# Building a Minibinder for a DUF1450 Protein, One Variant at a Time

The target is a DUF1450 domain-containing protein from a Bacillota bacterium.

Target sequence: MEVLFCRENLAMMGREALEKLMQIDNSPLRIQEVKCIIACSECATHHIARFNGQLVVAETAAELVKEILTLAGLDKN

Starting binder: GPLPKLFRLIYVPDGSDEPDEMYFGEPDIDTVEDAKAYFESHRAEFEEALKKNGVSDVDKVDIKFELVPN

Every structure and every effect on binding described here comes from computer prediction, a reasonable guess rather than a laboratory measurement.

## 1. G25S/P27S

What happens when two neighbors in a binder loop, G25 and P27, both become serine? G25 uses its backbone to hydrogen-bond with the target's R50 and with the backbone of G53. P27 only grazes the target's Q54.

The variant is predicted to bind far worse, so the starting design remains the best design so far. The model no longer settles on a reliable pose, which leaves the new contacts unreadable. One possible reason is that glycine has no side chain, and any replacement puts extra atoms into a tight spot beside R50. The two changes came together, so their effects can't be separated.

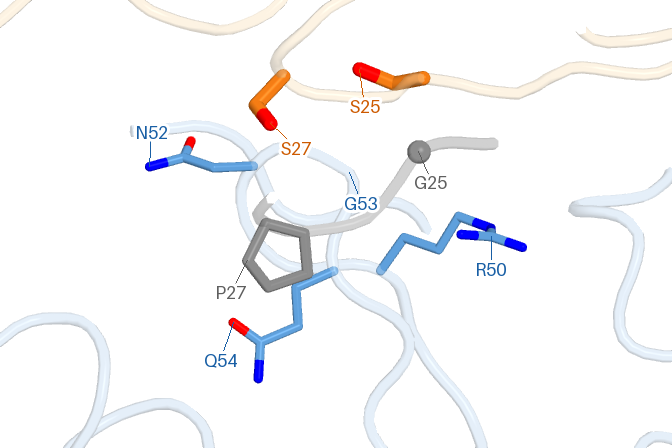
Close-up of G25S/P27S near the target's R50, N52, G53 and Q54, with the old side chains in gray, the new ones in orange and the target's residues in blue. The close-ups each come from a single predicted structure, whose polar contacts are dashed; the discussion ignores those that don't recur across predictions.

## 2. L3M/N53G

Can L3 become methionine while N53 becomes glycine? L3 lies in the binder's first loop, against the target's M1 and F51. N53 is on the helix, where it rests on the target's K35.

Binding is predicted to diminish greatly, and the change is not kept. Again there is no trustworthy pose to inspect. Methionine is still hydrophobic and close to leucine in size, whereas glycine leaves no side chain to meet K35. That may contribute, but the pairing hides how much each change matters.

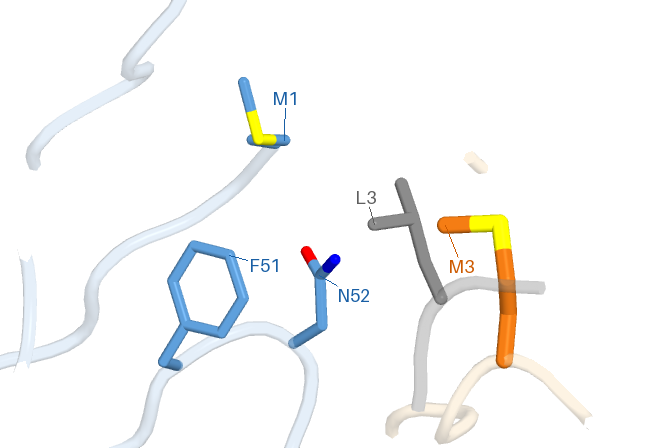
Close-up of L3M near the target's M1, F51 and N52.

## 3. L3I/L6N/F24Y/A49I

What if four contact positions change at once: L3 to isoleucine, L6 to asparagine, F24 to tyrosine and A49 to isoleucine? In the binder's first loop, L3 meets the target's M1 and F51, and L6 meets L4, N52 and G53. F24, on the second strand, and A49, on the helix, both rest against I38.

This variant is predicted to bind far worse, and the best design so far stands. The predicted complex is too uncertain to show what replaces the lost contacts. Asparagine is polar, so it is probably a weaker partner than leucine for the target's hydrophobic L4. With four changes together, though, none can be singled out.

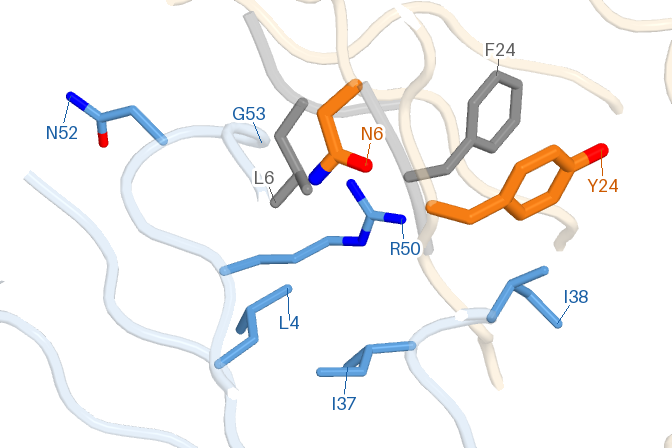
Close-up of L6N and F24Y near the target's L4, I37, I38, R50, N52 and G53.

## 4. E40K/L67Q

Do positions away from the target matter? Here E40, on the helix, becomes lysine, and L67, on the third strand, becomes glutamine. Neither original residue has a lasting contact with the target.

The variant is predicted to bind worse, though not drastically so, and it is set aside. K40 and Q67 don't reach the target either, so the contacts offer no explanation.

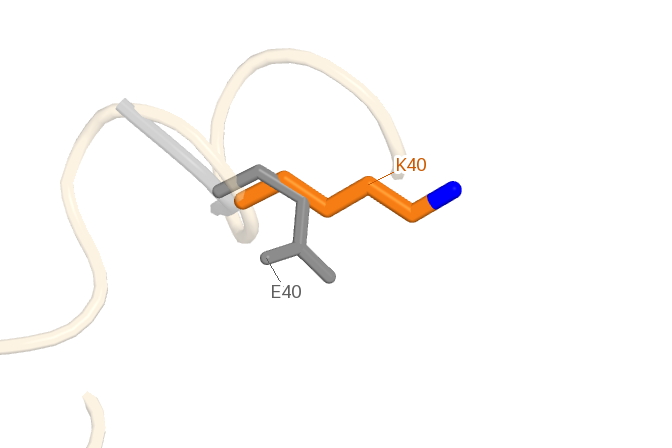
Close-up of E40K, with no target residue close enough to be drawn.

## 5. E26H/N53H

What do two histidines do, one replacing E26 in a loop and the other replacing N53 on the helix? E26 makes only slight contact with the target's R50 and G53, while N53 rests on K35.

Together they are predicted to boost binding, and this variant becomes the best design so far. H53 now covers C36 as well as K35, perhaps because its ring is larger than asparagine's side chain. H26 still only brushes G53. Elsewhere, the side chain of the binder's E45 gains a hydrogen bond to the backbone of S41, and the binder's K52 forms a salt bridge with the target's E8. The gain belongs to the pair, since neither histidine is tested alone.

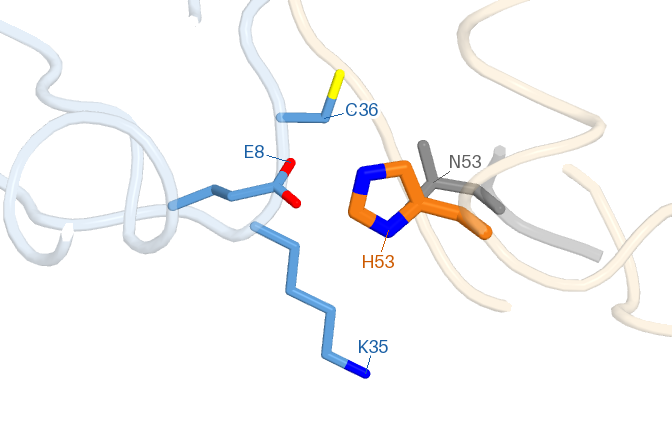
Close-up of N53H near the target's E8, K35 and C36.

## 6. S16E/E48R

Does it help to change S16 to glutamate in a loop and E48 to arginine on the helix? S16 has no lasting contact with the target. E48 sits against the target's C40.

Predicted binding is about the same, so neither change is carried forward. E16 still doesn't engage the target. R48 keeps its contact with C40 and adds a hydrogen bond to S41, but E45 loses its own hydrogen bond to the S41 backbone. One polar contact gained for one lost may explain the even result.

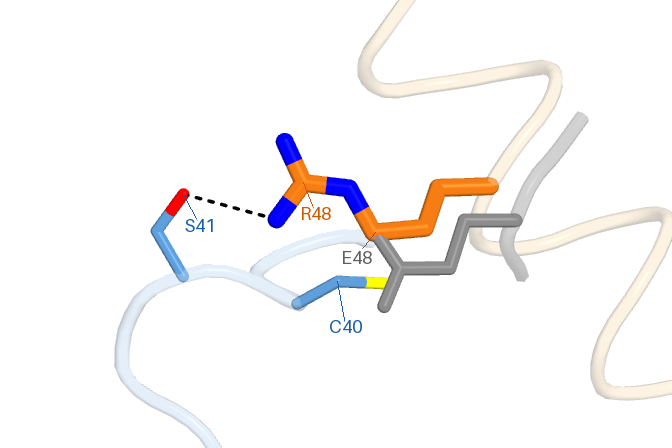
Close-up of E48R near the target's C40 and S41.

## 7. L3W/L9W

Is there room for tryptophan in place of both L3 and L9? L3 meets the target's M1 and F51 from the first loop. L9, on the first strand, makes only marginal contact with I38.

The variant is predicted to bind much worse, and the best design so far doesn't change. No dependable pose emerges. Tryptophan is far larger than leucine, so crowding at one or both positions is a plausible cause, though the prediction doesn't show where.

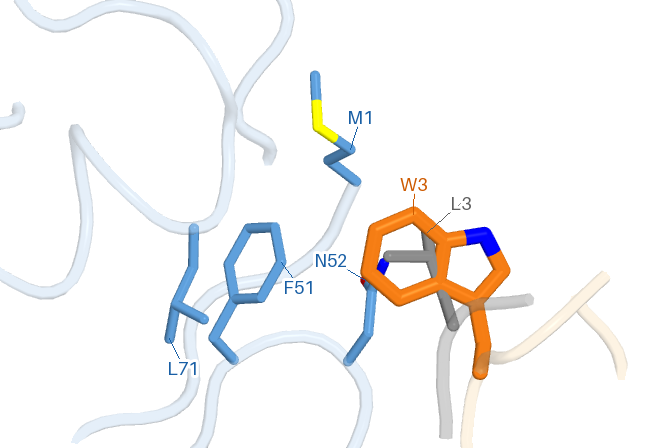
Close-up of L3W near the target's M1, F51, N52 and L71.

## 8. F24R/E45A

What if F24 becomes arginine and E45 becomes alanine? F24, on the second strand, rests against the target's I38. On the helix, E45 touches A39 and C40, and its side chain hydrogen-bonds to the backbone of C40 and S41. It also sits near E42, which carries the same negative charge.

A large drop in binding is predicted, and both changes are dropped. The pose is too unsure to reveal new contacts. Arginine's charge is a likely mismatch for hydrophobic I38, but the loss of E45's side chain could matter just as much.

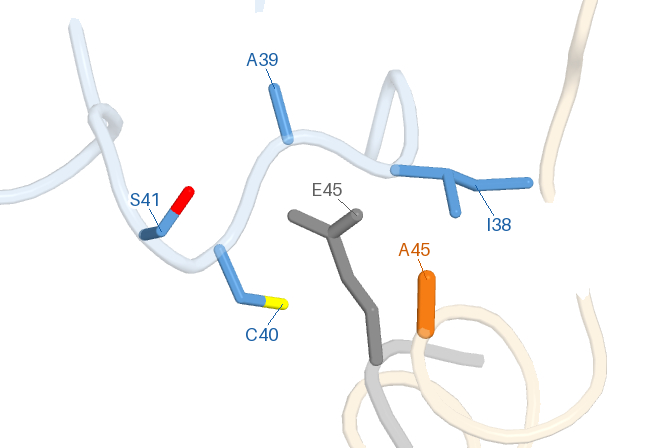
Close-up of E45A near the target's I38, A39, C40 and S41.

## 9. Y23A/A49K

How much does the ring of Y23 contribute, if it is cut back to alanine while A49 becomes lysine? Y23, on the second strand, lies against the target's L4 and V34, and its backbone pairs with that of C36. A49, on the helix, touches I38.

The variant is predicted to bind far worse, and the best design so far is retained. This time the pose is readable. A23 keeps the backbone bond with C36 but loses both L4 and V34, probably because alanine is too small to cover them. K49 touches C36 and I38. L3, P4 and L6 gain contacts at the other end of the interface, while E45 loses A39 and its bond to S41. The lost ring is a strong suspect, but A49K isn't cleared.

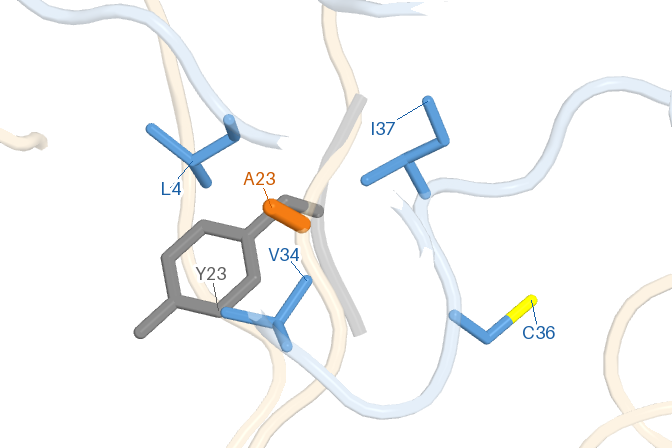
Close-up of Y23A near the target's L4, V34, C36 and I37.

## 10. K5P/D20E/D30Q/E48R

What do four scattered changes do together: K5 to proline, D20 to glutamate, D30 to glutamine and E48 to arginine? K5, in the first loop, barely meets the target's G53. D20, on the second strand, rests on K35 and forms a salt bridge with it. D30, in a loop, makes no lasting contact, and E48, on the helix, sits against C40.

The set is predicted to bind better, and it becomes the best design so far. E20 keeps the salt bridge, as its negative charge allows, but loses the closer packing. P5 and R48 touch what their predecessors touched, and Q30 remains clear of the target. The backbone of P4 gains a hydrogen bond with that of G53, yet E45 and A49 lose some contacts. This mixed picture doesn't explain the gain, and no single change can claim it.

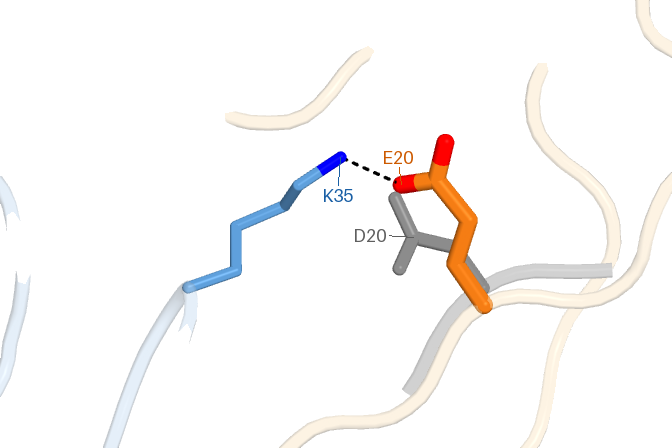
Close-up of D20E near the target's K35.

## 11. L3Q/E20Y/G25A/A49K

Can the interface take L3 as glutamine, E20 as tyrosine, G25 as alanine and A49 as lysine? L3 now rests on the target's M1, F51 and N52. E20 holds its salt bridge with K35, G25 bonds through its backbone to R50, and A49 lightly touches C36, I38 and C40.

Binding is predicted to be far worse, so all four changes are discarded. There is no reliable pose to compare. Tyrosine lacks the negative charge needed for a salt bridge with K35, which may be part of the problem, but the other three changes are equally open to suspicion.

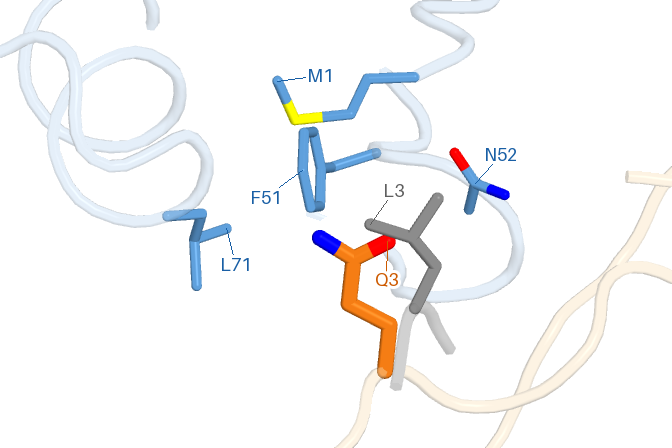
Close-up of L3Q, laid onto the earlier design's pose, near the target's M1, F51, N52 and L71.

## 12. D17T/I29V

What follows from changing two loop residues, D17 to threonine and I29 to valine? Neither has a steady contact with the target.

Predicted binding is essentially unchanged, and the best design so far stays in place. T17 and V29 don't contact the target either. L3 loses its contacts with M1 and N52, with no clear cost. Changes this far from the target would be expected to do little directly.

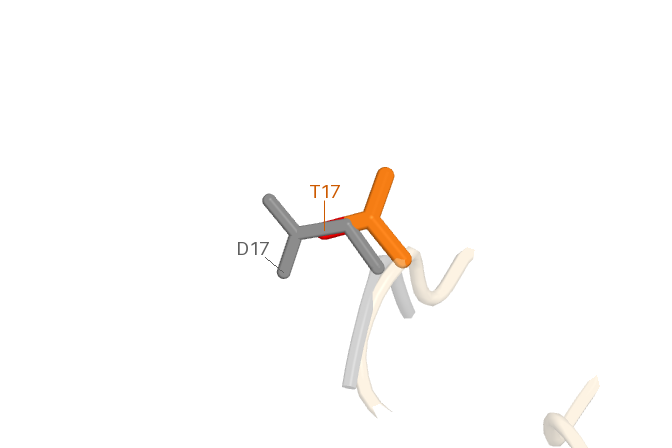
Close-up of D17T, with no target residue close enough to be drawn.

## 13. D28S/F39M

Does the binder depend on D28, in a loop, or F39, on the helix, when they become serine and methionine? Both original residues are out of the target's reach.

The predictions show no real difference in binding, so the changes are not adopted. S28 and M39 make no lasting contact either, and the rest of the interface holds. That fits the near-neutral result.

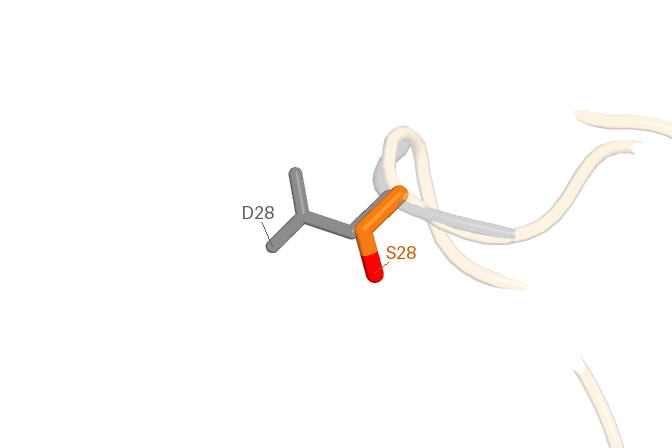
Close-up of D28S, with no target residue close enough to be drawn.

## 14. T31N/L67Q

What if T31, in a loop, becomes asparagine while L67, on the third strand, again becomes glutamine? Neither T31 nor L67 meets the target.

This variant is predicted to bind about as well as the best design so far, which is kept. N31 and Q67 remain clear of the target, and L3 again loses M1 and N52. L67Q is therefore tolerated here, although it was part of the weaker pair with E40K in an earlier design.

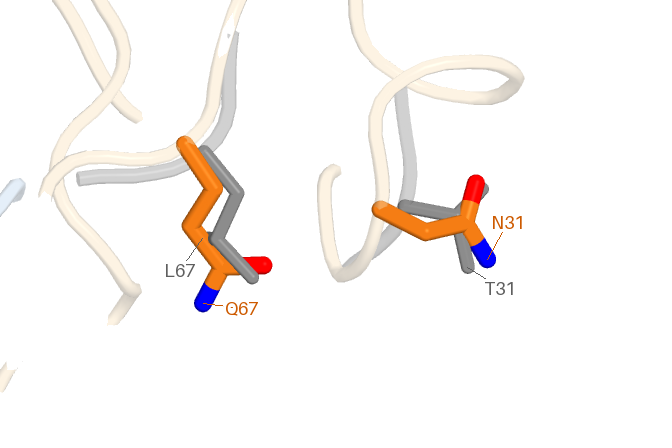
Close-up of T31N and L67Q, with no target residue close enough to be drawn.

## 15. E21R/E45R

Would two arginines suit this surface, at E21 on the second strand and E45 on the helix? E21 just reaches the target's K35. E45 touches C40, and its side chain bonds to the C40 backbone, despite the like charge of nearby E42.

The variant is predicted to bind worse, and the glutamates stay. R45 touches I38 and C40 and no longer places a negative charge near E42, but the hydrogen bond to C40 is gone. That loss may outweigh the relief in charge. R21 still only skims the target, near K35 and C36, while R48 loses C40 and L3 loses M1 and N52. E21R may share the blame.

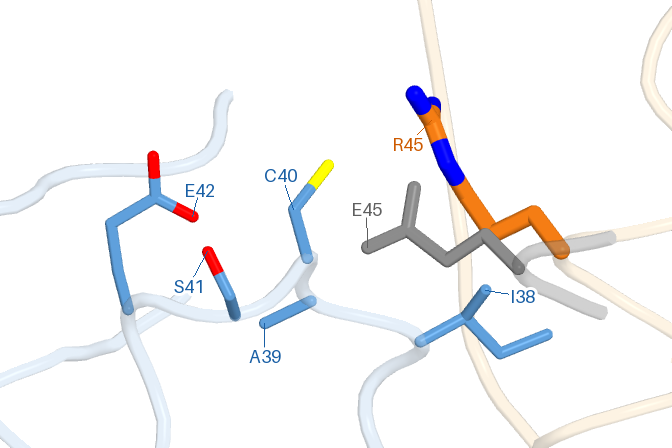
Close-up of E45R near the target's I38, A39, C40, S41 and E42.

## 16. H26D/P27E/E40K/R48Q

How does the design respond when H26 becomes aspartate, P27 glutamate, E40 lysine and R48 glutamine? H26, in a loop, slightly touches the target's G53, and R48, on the helix, sits against C40. P27 and E40 make no steady contact.

Predicted binding is roughly level, so the best design so far is not replaced. D26 still grazes G53, and E27 and K40 remain unengaged. Q48 keeps C40, perhaps because glutamine, like glutamate and arginine, is long enough to reach it. L3 loses M1 and N52 once more.

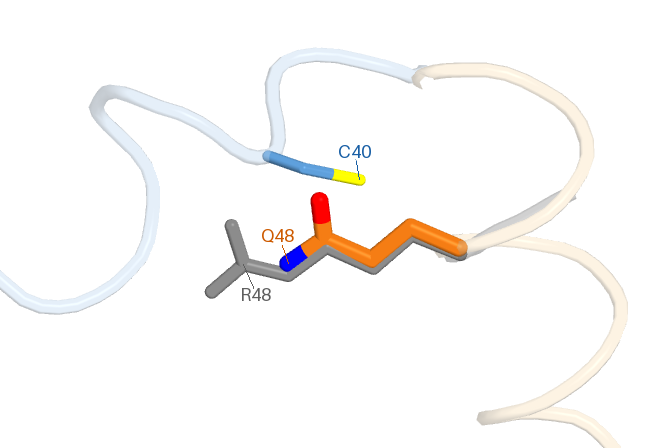
Close-up of R48Q near the target's C40.

## 17. G25T/E45F

What happens when G25 becomes threonine and E45 becomes phenylalanine? G25 bonds through its backbone to the target's R50. E45 touches C40 and bonds through its side chain to the C40 backbone.

The variant is predicted to bind far worse, and neither change is kept. The binder shifts to a different pose. T25 still hydrogen-bonds to R50, and F45 finds hydrophobic company in I37, I38 and A39, but it can't replace glutamate's side-chain hydrogen bond. L3 trades M1, F51 and N52 for Q54. P4 and Y11 gain hydrogen bonds to R50 and K35, which evidently don't compensate in the prediction.

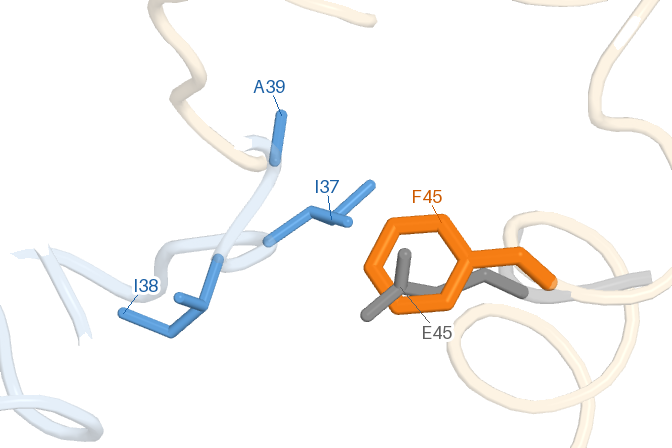
Close-up of E45F near the target's I37, I38 and A39, with the old binder laid onto the new pose.

## The best design overall

The overall best is the variant from section 10. It differs from the start by K5P/D20E/E26H/D30Q/E48R/N53H, and it is predicted to bind far better than the starting design, in a confidently modelled pose.

Final binder: GPLPPLFRLIYVPDGSDEPEEMYFGHPDIQTVEDAKAYFESHRAEFERALKKHGVSDVDKVDIKFELVPN

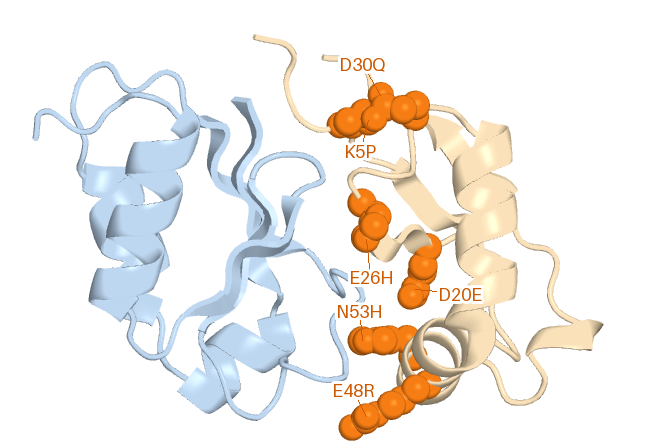
The whole final complex, with the target in pale blue, the binder in pale orange and the side chains that differ from the start as orange spheres.

## What this target wants from a binder

The predictions favor a hydrophobic core with a few well-placed polar contacts around it. In the binder, L3 and L6 cover the target's M1, L4 and F51, Y23 covers L4 and V34, and M22, F24 and F46 gather around C36 and I38. Keep L3 as leucine: methionine, isoleucine, tryptophan and glutamine all appear in much weaker variants, though always beside other changes. Keep large side chains at Y23 and F24, and avoid adding polarity or charge at F24. M22 and F46 were never varied, so their importance is inferred from contacts alone.

Around that core, the predictions favor a negative charge at position 20 to pair with the target's K35, and histidine at position 53 to cover K35 and C36. E45 is best left as glutamate, since alanine, arginine and phenylalanine all came with weaker predicted binding. Position 48 is more forgiving: glutamate, arginine and glutamine all reach C40.

G25 is best left as glycine beside R50, and A49 is best left small. Every variant that altered either one did far worse, but never with that change alone. Positions away from the target, such as D17, D28 and T31, offer little direct leverage, though E40K/L67Q is a reminder that distant changes aren't always free.